Side-chain changes in a nanobody against a Clostridium acyl carrier protein

The target was an acyl carrier protein from Clostridium: MNGGNNMNELEKKYREVLAERLEIDATEIDMKKSFPYDYDIDSLDTVGIMMQLEREFTITLDKENVEKIANVEDLYNLLVNTIDANSSQEA

The starting nanobody, numbered sequentially along its chain, was: EVQLVESGGGLVQPGGSLRLSCAASGRDFRIDATGWFRQAPGKGRELVASIRWSDGRTYYPDSVEGRFTISRDNAKRMVYLQMNSLRAEDTAVYYCAATAVDSSGRWSLYWGQGTQVTVSS

This is the structural model for those sequences.
Amino acid sequence: MNGGNNMNELEKKYREVLAERLEIDATEIDMKKSFPYDYDIDSLDTVGIMMQLEREFTITLDKENVEKIANVEDLYNLLVNTIDANSSQEA
Amino acid sequence: EVQLVESGGGLVQPGGSLRLSCAASGRDFRIDATGWFRQAPGKGRELVASIRWSDGRTYYPDSVEGRFTISRDNAKRMVYLQMNSLRAEDTAVYYCAATAVDSSGRWSLYWGQGTQVTVSS
Repeated sequence: MNGGNNMNELEKKYREVLAERLEIDATEIDMKKSFPYDYDIDSLDTVGIMMQLEREFTITLDKENVEKIANVEDLYNLLVNTIDANSSQEA
Repeated sequence: EVQLVESGGGLVQPGGSLRLSCAASGRDFRIDATGWFRQAPGKGRELVASIRWSDGRTYYPDSVEGRFTISRDNAKRMVYLQMNSLRAEDTAVYYCAATAVDSSGRWSLYWGQGTQVTVSS
């Protein structure tokens, strides 16, 4: 059993993408914090992060609604839901 | 609607410099942020510089930091990317991008058509 693995390779890769942009350790990223207010990044930077995630995971994210992403967890949930939806449809 | 038109791309030798320009036109909009993305052959589009319109805060990824400088001229609605110490890996199509809010409060993302930068001996 994989009881010793720290969970979720998806979350790990997500945090690494954010860490590169935020220039902090991936483990210091707080999922409840806001991109513009807590991490002081602008909406185009958020689009850039989304495009990097699209590349890393070979998916398409809806960038026309980036202002509706309130915090780090919201973008992560969008990522997970998009990956899950693509896997189901390919079957 | 916002339209973005890039210029200034071209062929340059390694170590050279280029200055890209982006003109933003249209009416009834307020820019939130502007920036430059690039896309090399076979790769995804990546952000290489951004500037927040309200306070001028800039961002650069490590790959271009110290070599590229974004700037703006609010009166002319112009955004510039000064690229120095160019390397072969900087070869890409460079796109101007903007996020803006129209008079109804609607937020949108806009792209220019792209300008080719080629760094080659």

All structures and effects described here came from computation, and none was measured experimentally.

The first mutant combined Asp32→Tyr and Ala33→Gln in CDR1 with Thr99→Ile in CDR3, and its predicted affinity was higher than that of the starting design. Tyr32 hydrogen-bonded to the target's Asp42 in place of Ser43. Ala33 had only rested against Asp42, whereas Gln33 also reached Asp45 and the backbone of Ser43 and Leu44 with hydrogen bonds. Ile99 gave up threonine's bond to Ser43 but still packed against Ser43 and Leu44. No single change could be credited, and all three entered the reference, the best design so far.

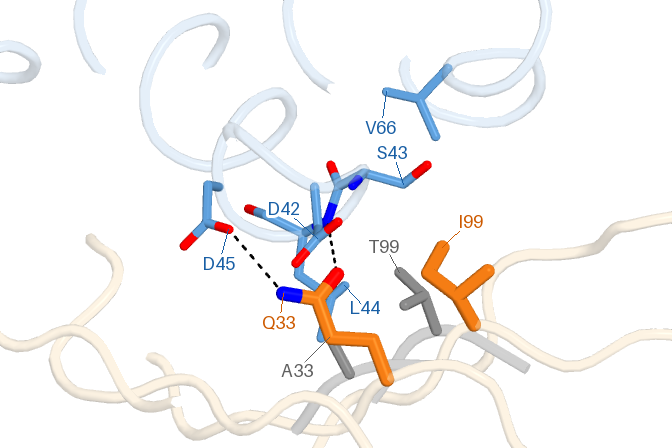
Ala33→Gln and Thr99→Ile near target Asp42, Ser43, Leu44 and Asp45, with old side chains gray, new ones orange and target residues blue. Only one of the repeated predictions is pictured each time, with dashes for its possible hydrogen bonds; the text goes by what most predictions agree on, which may be fewer bonds.

With Trp107→Glu in CDR3, the nanobody was predicted to bind more strongly. Both side chains lay against the target's Glu67, so the contacts did not explain the gain. This mutant became the reference.

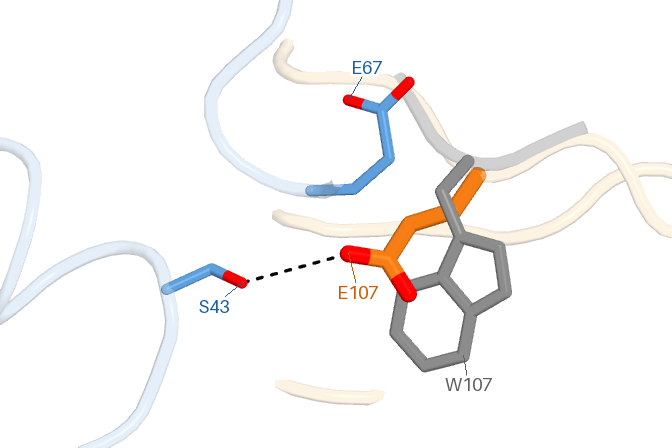
Trp107→Glu beside target Ser43 and Glu67.

Ser50→Lys in CDR2 was computed to be affinity-reducing. Serine had hydrogen-bonded to the target's Asp45, and lysine formed salt bridges with Asp42 and Asp45. However, the binder's Gln33 lost its bonds to Ser43 and Asp45, and Ala97 left Leu44. The long side chain probably crowded its neighbors despite the complementary charge. Ser50 stayed.

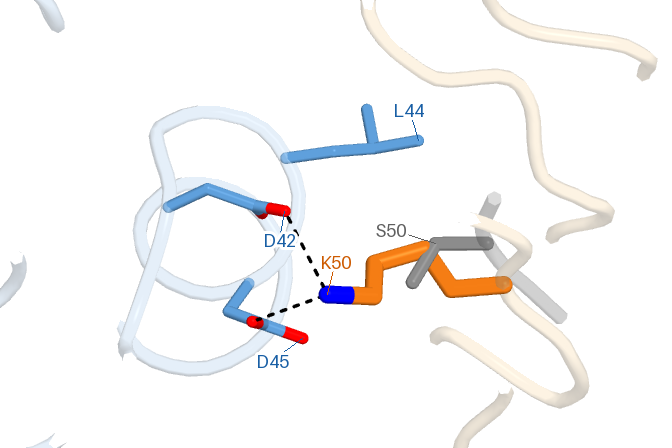
Ser50→Lys among target Asp42, Leu44 and Asp45.

For Gly35→Arg in CDR1 with Ser50→Tyr, predicted affinity was far lower than the reference's. Gly35 had only grazed the target's Leu44, and Ser50 had bonded to Asp45. No reliable complex emerged, perhaps because both replacements were bulky, and neither was kept.

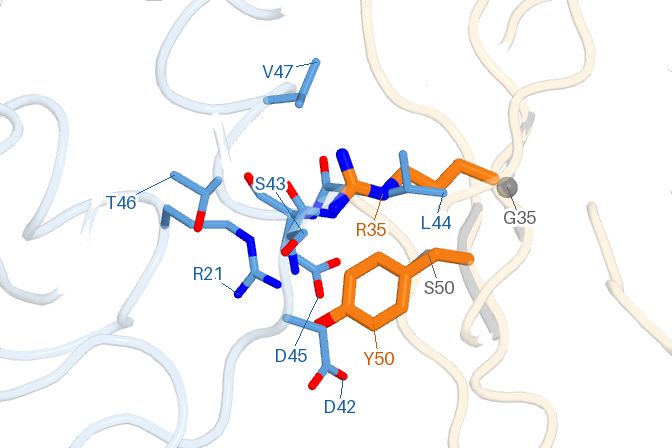
Ser50→Tyr and Gly35→Arg laid onto the reference pose, near target Asp42, Leu44 and Asp45.

Given Gln33→Ala and Ile99→Thr, the nanobody was expected to bind much less strongly. These reversions removed glutamine's hydrogen bonds to the target, although Thr99 still touched Ser43 and Leu44. The binder's Arg52 also lost its salt bridge to Asp42. Gln33 and Ile99 thus mattered at least as a pair, and both were retained.

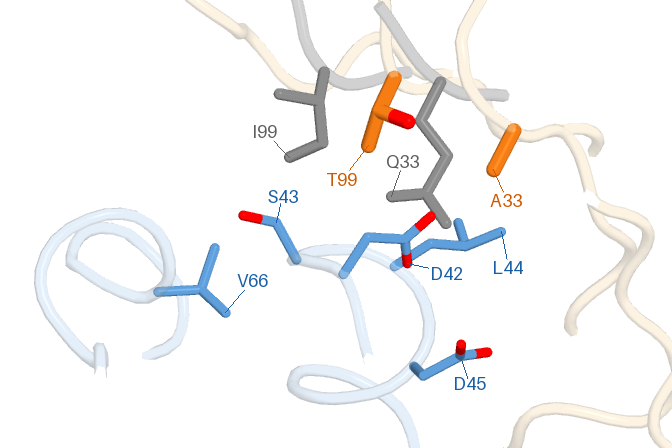
Gln33→Ala and Ile99→Thr near target Asp42, Ser43, Leu44 and Asp45.

The CDR3 mutant Val101→Tyr was affinity-neutral in the prediction. Neither side chain made a lasting contact with the target, so the added ring apparently had nothing to engage. The reference kept valine.

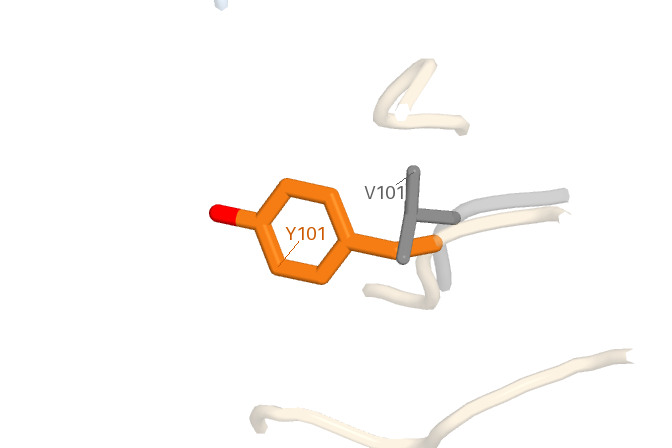
Val101→Tyr, with no target residue close enough to be drawn.

Ala97→Gly with Ile99→Val, both in CDR3, gave lower predicted affinity. Gly97 scarcely reached the target's Leu44, against which alanine had packed, and Val99 held Leu44 but lost Ser43. Trimming both side chains probably loosened the nonpolar fit, and the mutant was set aside.

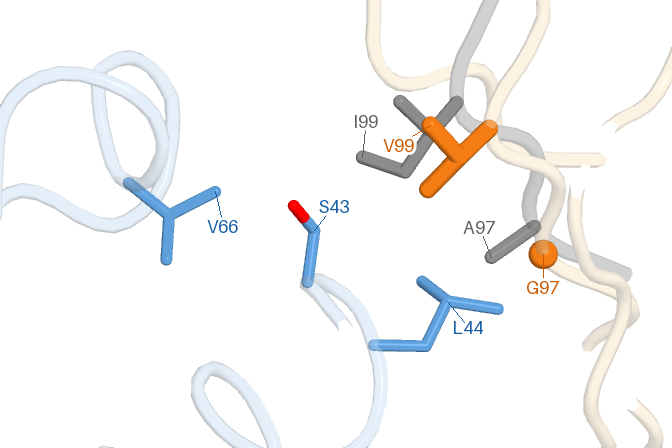
Ile99→Val and Ala97→Gly near target Ser43, Leu44 and Val66.

Changed by Ser50→Asp and Glu107→Lys, the nanobody was predicted to bind more tightly. Asp50 packed against the target's Leu44, but serine's hydrogen bond to Asp45 gave way to a like-charge approach, and the binder's Gln33 lost its own bond to Asp45. Lys107 lay against the target's Glu67, where a positive charge plausibly suited better than a negative one, although no salt bridge appeared. Both changes passed into the reference.

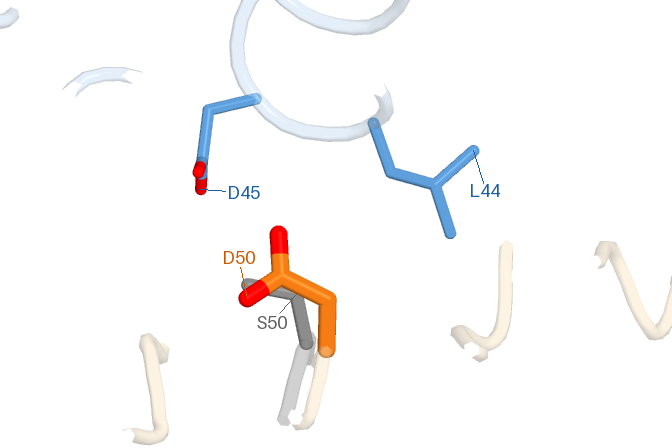
Ser50→Asp beside target Leu44 and Asp45.

The mutant carrying Tyr32→Thr, Gln33→Asn and, in CDR2, Arg57→Lys was classed by the computation as strongly affinity-reducing. Thr32 lost tyrosine's hold on the target's Asp42. Asn33 bonded to Asp42 instead of the backbone of Ser43 and Leu44. Lys57 kept the salt bridge to Asp40, but not arginine's links to Asp45 and the Asp40 backbone. Chemically similar residues seemed to lack the necessary reach, and none was adopted.

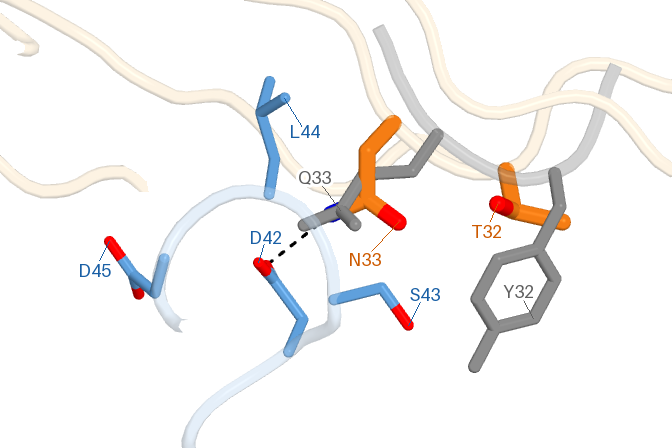
Gln33→Asn and Tyr32→Thr near target Asp42, Ser43 and Leu44.

With Thr34→Glu in CDR1, Ile99→His and Lys107→Tyr, modelled affinity fell far below the reference's. Thr34 had brushed the target's Leu44, Ile99 had packed on Ser43 and Leu44, and Lys107 had met Glu67. Polar groups near the leucine may have been costly, but the mutant could not be placed with confidence and the cause stayed uncertain. It was dropped.

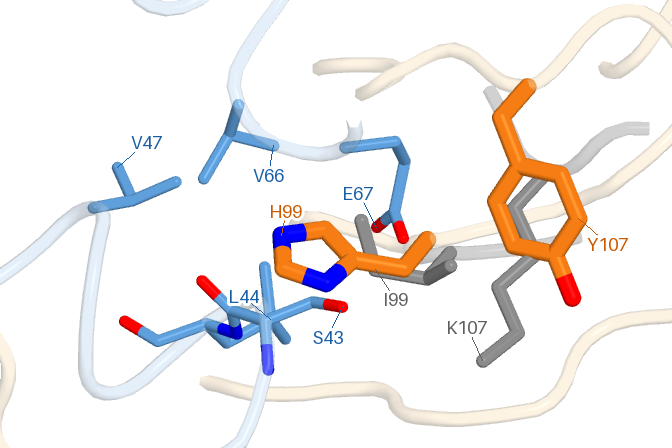
Ile99→His and Lys107→Tyr laid onto the reference pose, near target Ser43, Leu44 and Glu67.

After Arg57→Tyr, Ala97→Val and the CDR3 change Leu109→His, the nanobody was expected to bind far more weakly. Tyrosine could not reproduce arginine's salt bridges to the target's Asp40 and Asp45, while the other changes altered residues that had packed against Leu44 and Lys63. Without a dependable structure, their effects could not be separated. The reference stood.

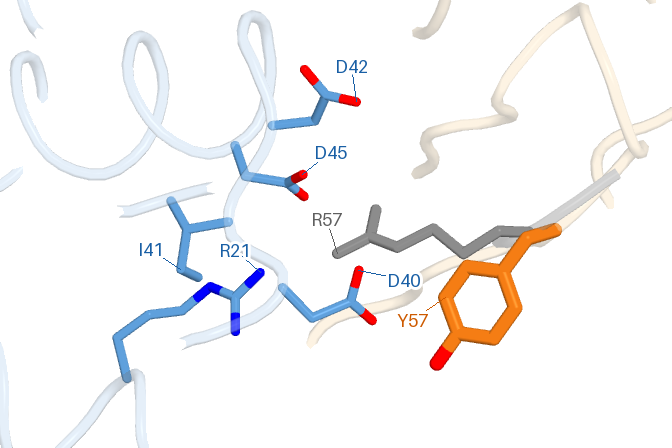
Arg57→Tyr laid onto the reference pose, near target Arg21, Asp40 and Asp45.

Tyr59→Glu in CDR2 was predicted to be sharply affinity-reducing. Tyrosine had rested on the target's Arg21. Glutamate did not pair with that arginine and instead came near the acidic Asp40, while the binder's Arg57 lost its bridge to Asp45. Lost packing and charge repulsion probably both contributed, so Tyr59 remained.

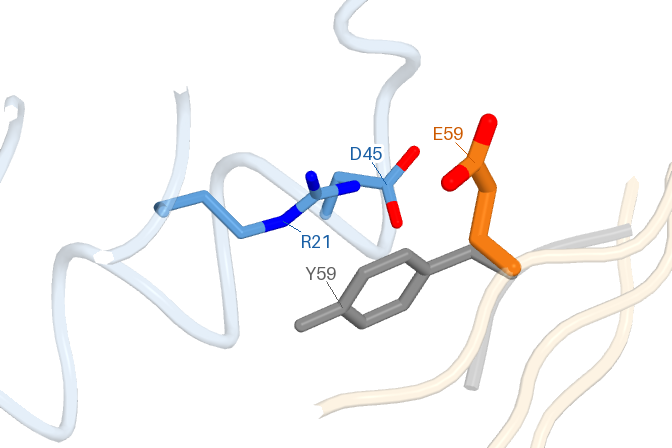
Tyr59→Glu near target Arg21 and Asp45.

For Thr34→Pro, Asp50→Trp and Arg57→Asn together, predicted affinity was much lower. No trustworthy binding arrangement was found. Proline may have distorted CDR1, tryptophan may have crowded the target's Leu44, and asparagine lacked the charge that had engaged Asp40 and Asp45. None was carried forward.

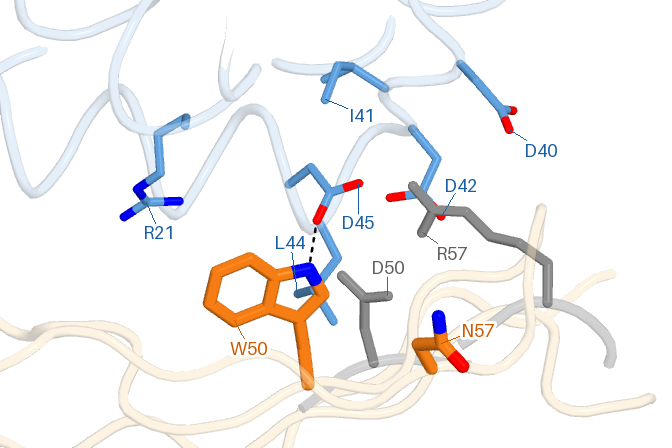
Asp50→Trp and Arg57→Asn near target Asp40, Asp42, Leu44 and Asp45.

With Lys107→Glu alone, the nanobody was computed to bind much less strongly. Glutamate still touched the target's Glu67 but set like charges together, and the binder's Tyr32 and Ala97 lost their contacts with Asp42 and Leu44. This suggested that lysine had driven the earlier gain made alongside Asp50. Charge was not the whole explanation, since glutamate had outperformed tryptophan here. Lys107 was kept.

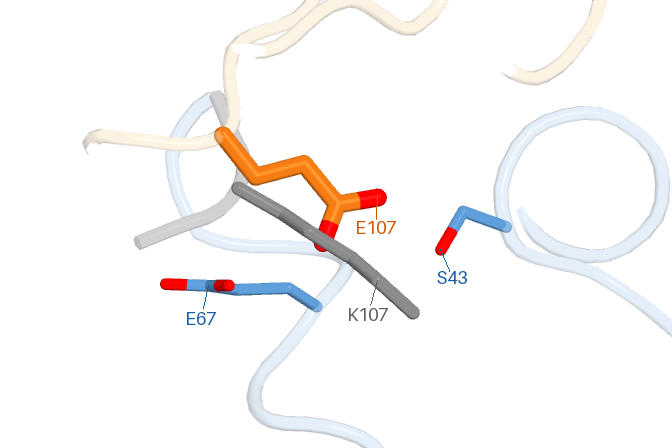
Lys107→Glu beside target Ser43 and Glu67.

Ala97→Trp was classed as strongly affinity-reducing in the model. Alanine had fitted against the target's Leu44, and with tryptophan no convincing complex was obtained. The site probably had too little room for the large ring, and alanine stayed.

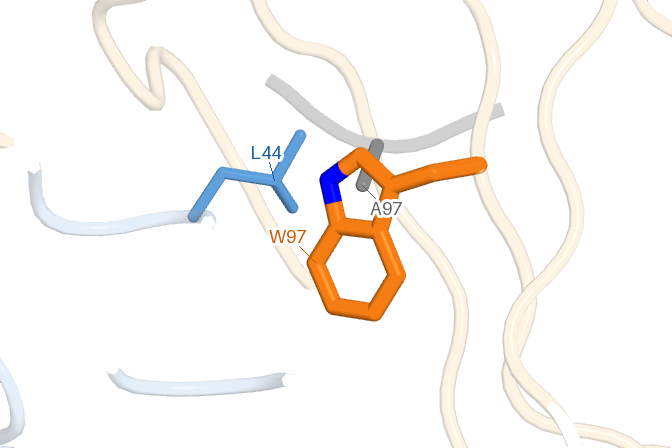
Ala97→Trp beside target Leu44.

For Asp50→Tyr, predicted affinity was far below that of the reference. Tyrosine kept the packing on the target's Leu44 and replaced the like-charge approach to Asp45 with a hydrogen bond. Yet the binder's Arg52 lost its salt bridge to Asp40, and Arg57 its bond to that residue's backbone. As with lysine at this position, a larger side chain seemed to gain local contacts at its neighbors' expense. Asp50 was retained.

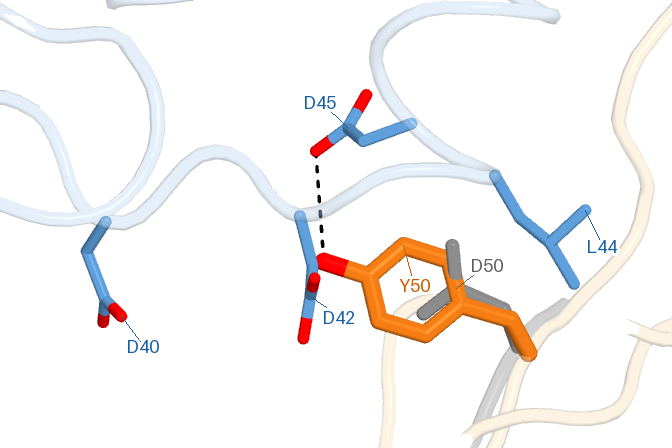
Asp50→Tyr among target Asp40, Asp42, Leu44 and Asp45.

The best design carried Asp32→Tyr, Ala33→Gln, Ser50→Asp, Thr99→Ile and Trp107→Lys. It had a confidently modelled interface and was predicted to bind far better than the start: EVQLVESGGGLVQPGGSLRLSCAASGRDFRIYQTGWFRQAPGKGRELVADIRWSDGRTYYPDSVEGRFTISRDNAKRMVYLQMNSLRAEDTAVYYCAAIAVDSSGRKSLYWGQGTQVTVSS

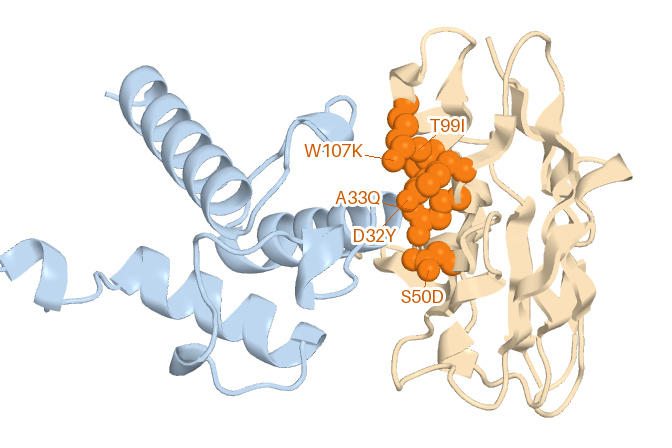
The final complex, with the target pale blue, the binder pale orange and side chains that differ from the start as orange spheres.

The predictions favored a binder that enclosed the target's Leu44 closely and answered the acidic residues around it. On the binder, Ala97 and Ile99 supplied snug nonpolar packing, Gln33 reached the target's backbone at Ser43 and Leu44, and Tyr32 bonded to Asp42. Arg52 and Arg57 paired with the target's Asp40, Asp42 and Asp45, while the ring of Tyr59 covered Arg21. Lysine was the preferred residue at binder position 107, opposite Glu67. Framework residues Phe37, Arg45 and Trp111 lay against the target's Met51, though they were never varied.

The predictions disfavored large side chains at binder positions 50 and 97, even when, at position 50, they added attractive contacts. They also argued against glutamate at 59, or at 107 in place of lysine, and against jointly shortening the residues that held the target's Asp42 to Leu44. Added bulk at position 101, away from the target, brought no predicted benefit.